A proline set in a loop between two aspartates and a glutamate is the most distinctive residue of this site, a small nonpolar ring in acidic surroundings. It belongs to a HEAT repeat domain-containing protein from Spiralia, the target of the nanobody variants compared here. All structures and changes in binding are computed; none is measured.

The target sequence is: MKLKRAQRREPSPENVRPSELPVRQALSLASQTEDIEVVLDLTRHPSPEVRQRALREMCPCRVKTDLSAFWQRVLEMKDDPEARVRQQVAHTLCDGAPNHMEHEVVEVLREFNRDADATVRRMVHKALVSYDRTGRWNVL

The starting nanobody is: EVQLVESGGGLVQPGRSLTLSCAASGFIVTLGYMGWYRQAPGKQRELVAAISNGRPYKADSVKGRFTISRDNAKNSIYLQMNSLRPEDTALYYCAAVDSDDEEVYWGQGTQVTVSS

Modelled complex:
Amino acid sequence: MKLKRAQRREPSPENVRPSELPVRQALSLASQTEDIEVVLDLTRHPSPEVRQRALREMCPCRVKTDLSAFWQRVLEMKDDPEARVRQQVAHTLCDGAPNHMEHEVVEVLREFNRDADATVRRMVHKALVSYDRTGRWNVL
Amino acid sequence: EVQLVESGGGLVQPGRSLTLSCAASGFIVTLGYMGWYRQAPGKQRELVAAISNGRPYKADSVKGRFTISRDNAKNSIYLQMNSLRPEDTALYYCAAVDSDDEEVYWGQGTQVTVSS
Repeated sequence: MKLKRAQRREPSPENVRPSELPVRQALSLASQTEDIEVVLDLTRHPSPEVRQRALREMCPCRVKTDLSAFWQRVLEMKDDPEARVRQQVAHTLCDGAPNHMEHEVVEVLREFNRDADATVRRMVHKALVSYDRTGRWNVL
Repeated sequence: EVQLVESGGGLVQPGRSLTLSCAASGFIVTLGYMGWYRQAPGKQRELVAAISNGRPYKADSVKGRFTISRDNAKNSIYLQMNSLRPEDTALYYCAAVDSDDEEVYWGQGTQVTVSS
């Protein structure tokens, strides 16, 4: 006995952007996506946990397109109102920002050295000491 | 049940000012983050200004022109928009996140149109 018709899966609503998803769905998507445009949209989510996760979970091996838009977005996020997000921005810049962005990265690190959050200041102080000594900031 | 209600949008000429308001009603949780987002037709929604734990944020495109403020007792935020430009034309949404970062609430949006 066969079903009258196989039910099609309902397509995801095309009008629901990743930044509009409930937190749990957005966190799951941040951990799974290989689409840079989805990652970028998740960095605009109202939840600071989602914004932090979108940066933390981004792996160049999973994202198969041009990463220049990602790095520009990371620089824009330096002013995020949440310390946990700015902590992640500092970590992401120091972990993998391309060498040709040295000027922009170092300027952000110097701004973070005066950040209101003590963890942000500690993270970038270490990176700036290394940079002044060796020219390398990717020490986090 | 929980609702964010925006108000204050409208049609204005370039250089004029508007104040947007967003009030939470029906809430049973404390909201930690509240922010203003905007979306022009065919564009991605973008964060305009936000406030969390008393720390304001403003996007570079609106620095010096917009000011966000918050009344924590009422879970309400306000956006004072000065020196409006045609590129500020958008549907402006209020968003809030509960203090446990588990629920996101969105308003229906209020239209701001800046045109001669």

Residues are numbered sequentially along each chain, not by an antibody scheme. Each trial modifies the best variant so far, called the working design, and is compared with it. Initially this is the starting nanobody, which cannot be placed reliably on the target.

Trial 1 makes the substitution Y57->N in CDR2, where the tyrosine has no assignable contacts. The variant ranks worse. Its placement is also uncertain, so no contact explains the difference.

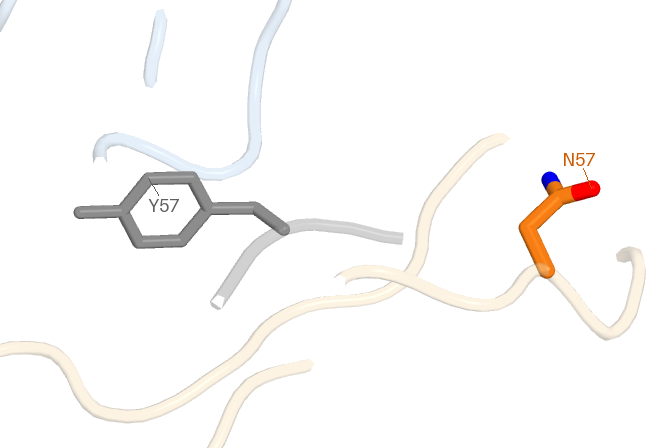
Y57->N is shown with the old binder laid onto the new pose, the old side chain gray and the new one orange; target residues, blue in close-ups, are too distant to be drawn here. These views use one predicted model apiece and draw its polar contacts as dashes; a bond that most other predictions lack is treated as absent in the text.

Trial 2 pairs Y57->N with E102->L in CDR3, again with no known partners for the old residues. Predicted affinity falls. No reliable pose emerges, and the starting nanobody remains the working design.

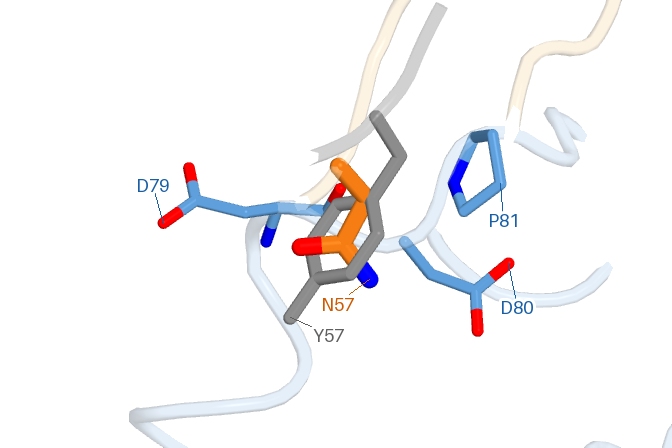
Y57->N is shown near target D79, D80 and P81.

Trial 3 combines V29->K in CDR1 with D100->S in CDR3, both at positions without defined contacts. The predicted effect is positive, and both substitutions are carried forward. The nanobody can now be placed, although neither new residue touches the target consistently. A less negative binder may suit the acidic parts of the site, but the contributions cannot be separated.

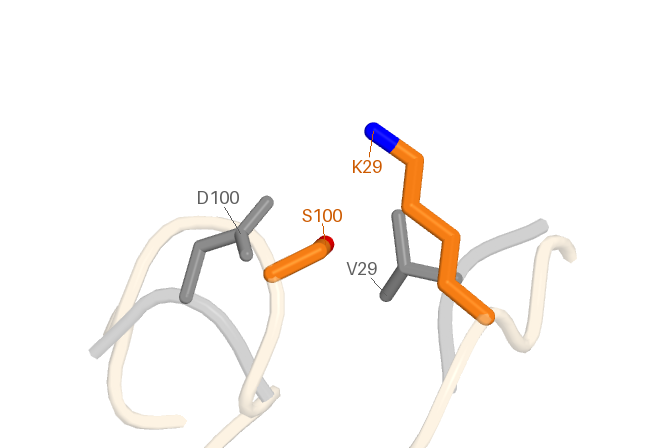
V29->K and D100->S are shown, with no target residue near enough to draw.

Trial 4 introduces P56->T in CDR2 and E102->M. The proline has no stable partner, while the glutamate lies near the like charge of target E49. Computed binding goes up sharply, and both are kept. T56 makes no lasting contact either, but M102 rests against target P48 and E49.

The pose also shifts. Binder Y33 meets target E82, the framework residue R45 trades its packing and salt bridge with target E20 for a backbone hydrogen bond to target R17, and binder K63 loses its salt bridge to target D79. Relief of charge repulsion plausibly contributes to the gain, though a freer CDR2 backbone could as well.

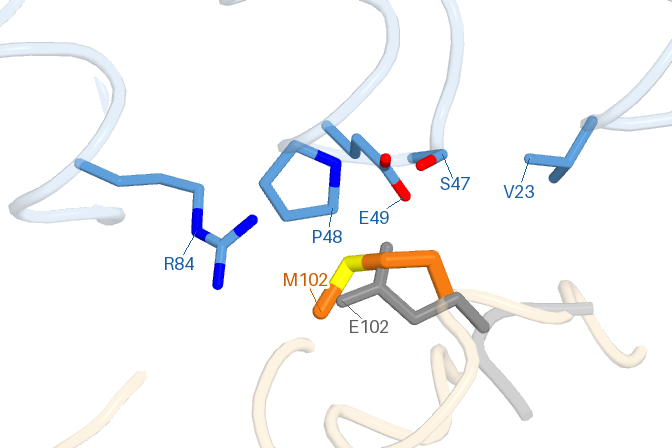
E102->M is shown among target V23, S47, P48, E49 and R84.

Trial 5 tests I28->T in CDR1 with Y57->S. The isoleucine has no persistent contact, whereas the tyrosine now lies against target D79 and P81. The pair is predicted to weaken binding greatly, and the pose becomes uncertain. Loss of the ring is a likely cause, since aromatic faces pack well on proline, but an effect of I28->T is not excluded.

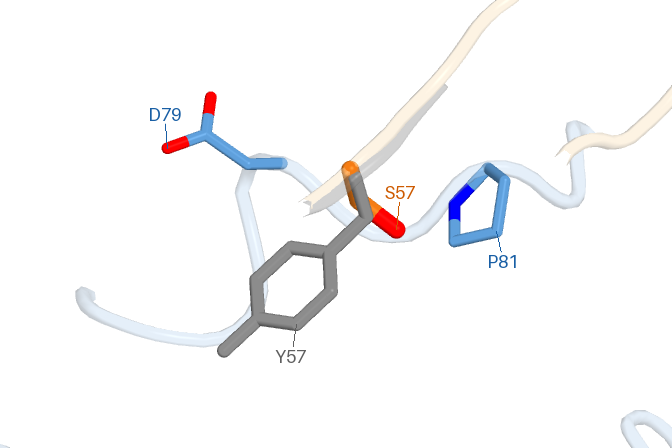
Y57->S is shown beside target D79 and P81, with the variant laid onto the earlier design's pose.

Trial 6 makes S52->D and Y57->F, both in CDR2. The serine touches target P81 and E82 and hydrogen-bonds to the latter, while the tyrosine covers target D79 and P81. This variant ranks far worse and has no dependable pose. Aspartate would replace a hydrogen-bond donor with a negative charge beside target E82, although this trial alone cannot apportion the loss.

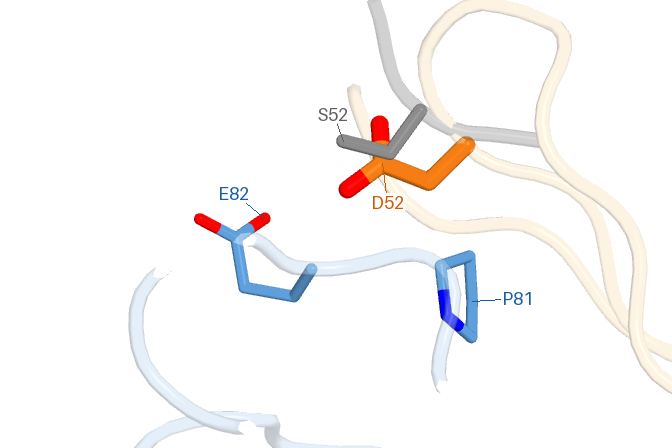
S52->D is shown with target P81 and E82.

Trial 7 applies Y57->N alone, replacing the ring that sits on target D79 and P81. Predicted affinity falls steeply. The nanobody can no longer be placed with confidence, which suggests that a short polar amide cannot supply the broad packing surface of tyrosine.

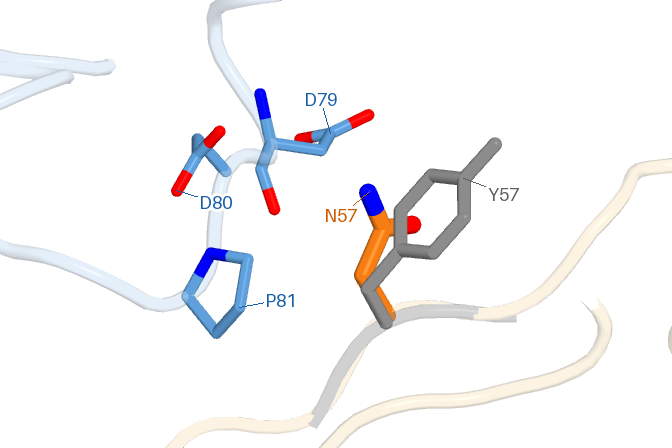
Y57->N is shown by target D79, D80 and P81, with the variant laid onto the earlier design's pose.

Trial 8 makes D101->G in CDR3, where the aspartate has no regular partner. The substitution is predicted to strengthen binding greatly and joins the working design. G101 forms a backbone hydrogen bond to target S47, which binder V97 now also touches, and binder S99 and S100 gain backbone hydrogen bonds to target R84. Binder M102 leaves target P48 and E49, and in this design lies against target V23, R24 and L27. Glycine probably lets the loop adopt a closer-fitting shape, and removing a negative charge near target E49 may help.

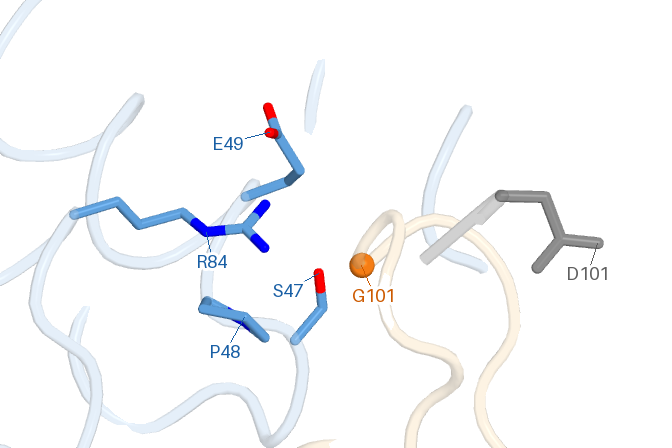
D101->G is shown with target S47, P48, E49 and R84, the old binder laid onto the new pose.

Trial 9 combines G101->K with M102->P, replacing the glycine bonded to target S47 and the methionine on target V23, R24 and L27. Computed binding goes down. K101 finds no stable partner, P102 reaches only target V23, and binder S99 and S100 lose their bonds to target R84. Both new residues allow fewer backbone conformations, so either could disturb the loop.

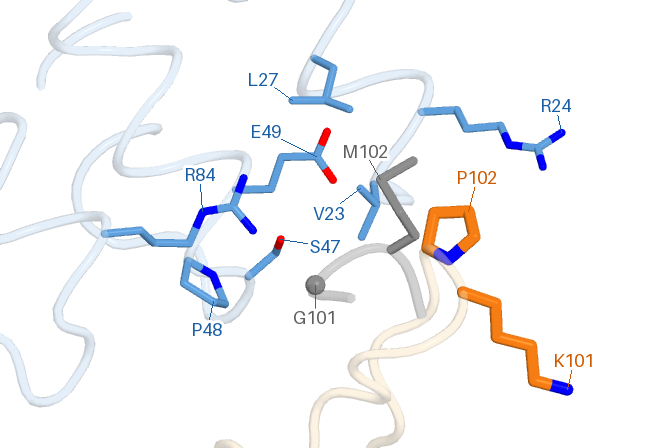
G101->K and M102->P are shown with target V23, R24, L27, S47, P48, E49 and R84.

Trial 10 introduces S99->D and G101->P, at positions with backbone hydrogen bonds to target R84 and S47, respectively. The predicted effect is strongly negative. The pose shifts, and neither new residue holds a contact. Binder V97, S100 and M102 also lose their respective contacts with target S47, R84 and L27. Proline's rigidity and missing amide hydrogen may be at fault, as may the added charge.

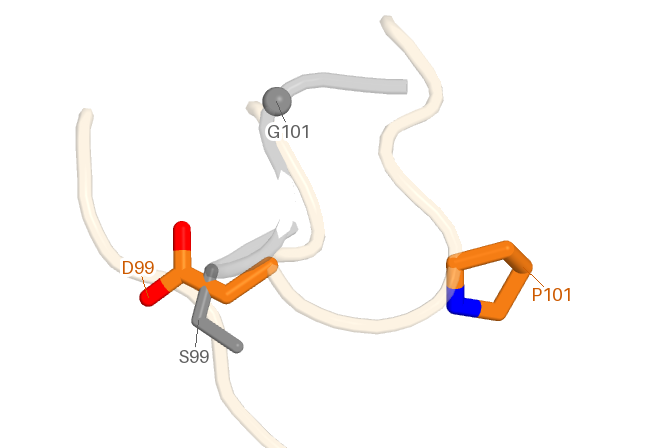
S99->D and G101->P are shown with the old binder laid onto the new pose and no target residue within drawing range.

Trial 11 couples S52->R with E103->F in CDR3. The serine sits against target P81 and E82, while the glutamate has no consistent contact. The variant ranks far worse, and its placement is unresolved. Arginine might be expected to pair with target E82, but it is probably too large for the space serine occupies. The phenylalanine's share is unknown.

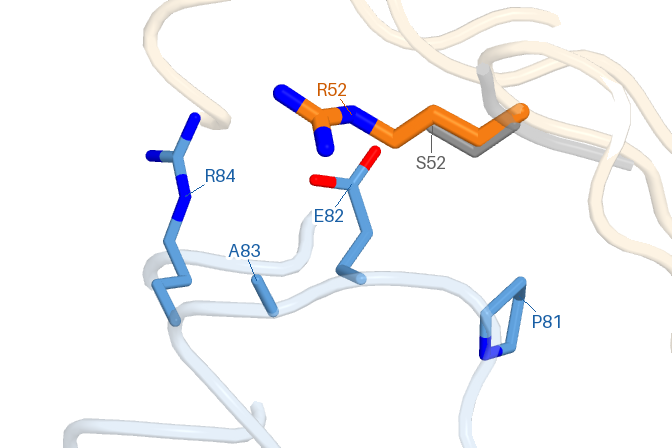
S52->R is shown with target P81, E82, A83 and R84, the variant laid onto the earlier design's pose.

Trial 12 joins the reversion K29->V to Y57->S. Of the old residues, only the tyrosine steadily touches the target, at D79 and P81. Computed binding drops sharply, leaving no trustworthy pose. This agrees with the earlier losses of the ring, though removing the lysine's charge may add to the cost.

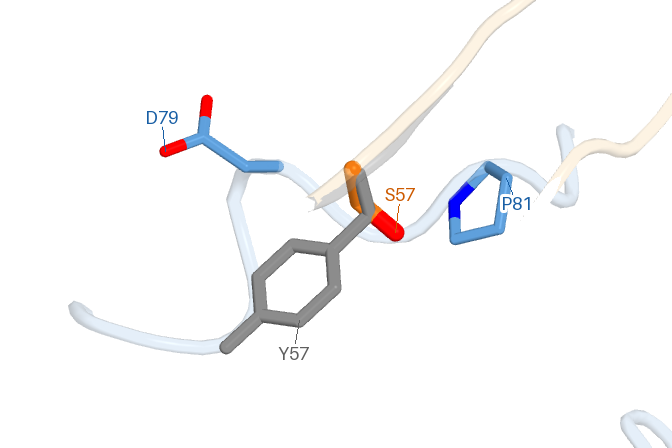
Y57->S is shown against target D79 and P81, with the variant laid onto the earlier design's pose.

Trial 13 tests Y57->F alone, removing only the hydroxyl from the side chain on target D79 and P81. Predicted affinity is essentially unchanged, and the working design keeps tyrosine. Phenylalanine makes the same contacts, so the ring appears to be what matters. This also points to S52->D as the main liability in trial 6, although the working design has changed since then.

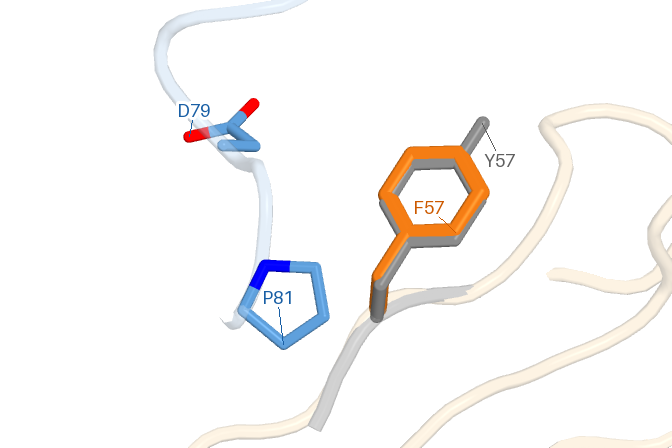
Y57->F is shown with target D79 and P81.

Trial 14 makes R55->L in CDR2. The arginine lies against target P81 and R86, close to the latter's positive charge, and forms a salt bridge with target D115. The substitution is predicted to weaken binding severely, and no clear pose remains. Leucine has neither the reach nor the charge for the salt bridge, whose value seems to outweigh any repulsion between the arginines.

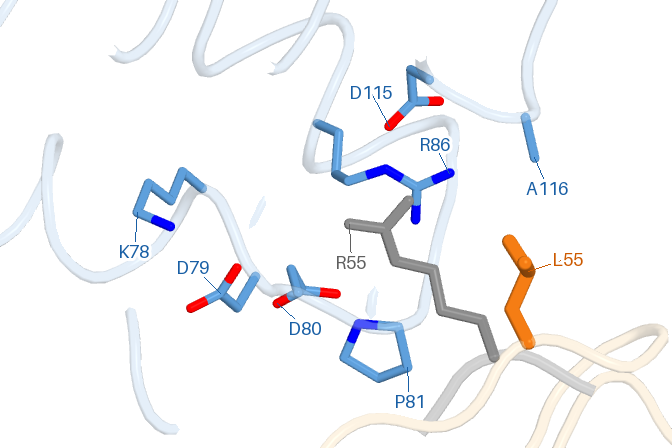
R55->L is shown among target K78, D79, D80, P81, R86, D115 and A116.

Trial 15 makes the reversion M102->E, where methionine contacts the target helix bearing V23, R24 and L27. The predicted effect is negative. Glutamate only grazes target V23, and binder S100 loses its backbone bond to target R84. Despite the charge on target R24, this patch appears to favor a flexible nonpolar side chain over a carboxylate.

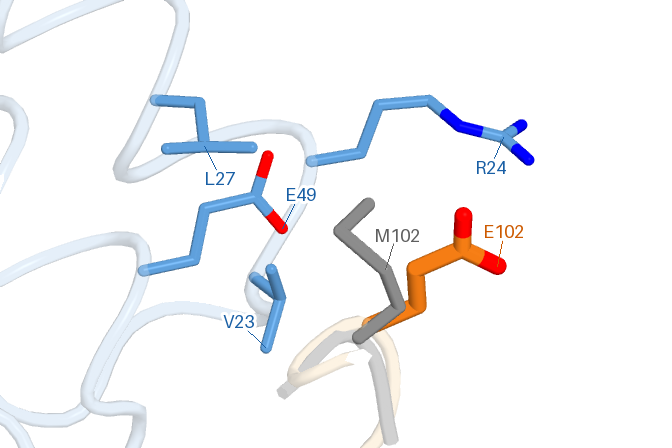
M102->E is shown with target V23, R24, L27 and E49.

Trial 16 introduces S52->F at the serine that touches target P81 and hydrogen-bonds to target E82. Predicted affinity falls by a wide margin. Phenylalanine still touches both residues, but the hydrogen bond is gone and the pose shifts. Binder Y33, R45 and M102 pick up target R51, E20 and E49, respectively, while binder V97 loses target P48. The new contacts apparently cannot compensate for displacing a small, well-fitted donor.

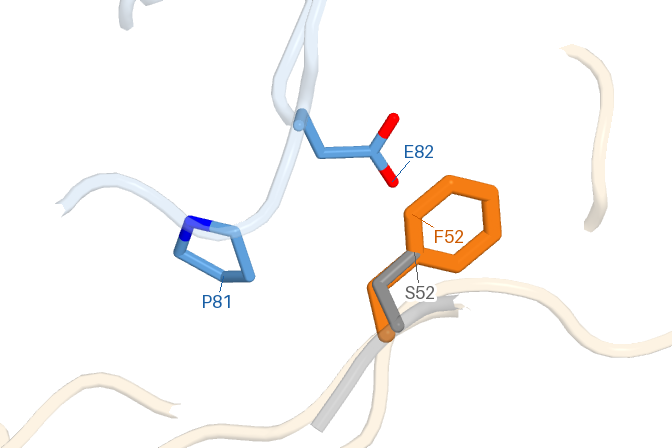
S52->F is shown beside target P81 and E82.

Trial 17 combines Y57->S with M102->E, replacing the ring on target D79 and P81 and the methionine on target V23, R24 and L27. The variant ranks worse. S57 only brushes the tyrosine's partners, and E102 scarcely reaches target V23. Binder Y33, V97 and S99 lose their contacts with target E82, P48 and R84, respectively. Reduced packing in both loops is the likely cause, although the contacts do not explain why the loss is milder than in the other variants carrying S57.

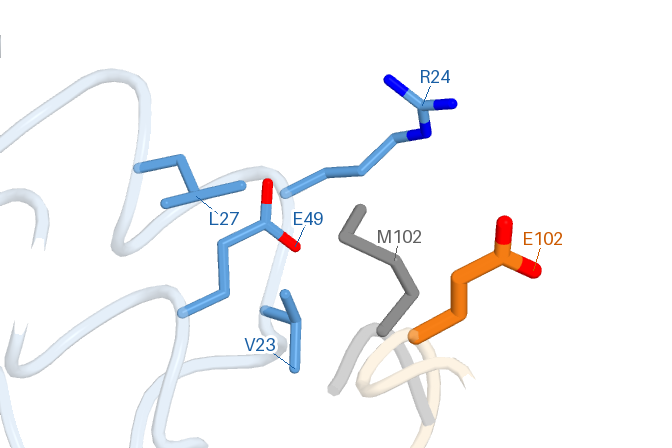
M102->E is shown near target V23, R24, L27 and E49.

The best design overall is that of trial 8, which carries V29->K, P56->T, D100->S, D101->G and E102->M. It ranks far better than the start, and its interface is predicted with confidence.

Its sequence is: EVQLVESGGGLVQPGRSLTLSCAASGFIKTLGYMGWYRQAPGKQRELVAAISNGRTYKADSVKGRFTISRDNAKNSIYLQMNSLRPEDTALYYCAAVDSSGMEVYWGQGTQVTVSS

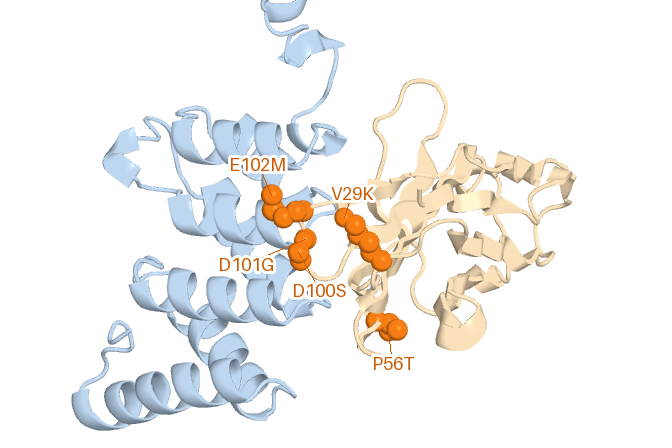
The whole final complex is shown with the target pale blue, the binder pale orange and the side chains that differ from the start as orange spheres.

The predictions favor a binder whose CDR2 gathers around target P81 and its acidic neighbors. This calls for a small hydrogen-bond donor such as serine at position 52, an arginine at 55 that reaches target D115, and an aromatic ring at 57, either tyrosine or phenylalanine. In CDR3 they favor glycine at 101, with the loop making backbone hydrogen bonds to target S47 and R84, and methionine at 102 against target V23, R24 and L27. Binder Y33, Y37, V97, V104 and W106 surround another target proline, P46, while binder Q44 and R45 meet target R17, though no trial varies these positions.

The changes to avoid, by the same predictions, are bulk or negative charge at binder position 52, loss of the salt bridge at 55, small polar residues at 57, and acidic residues at 101 or 102. Proline at 101 or 102 also appears unfavorable, although it is tested only alongside other substitutions.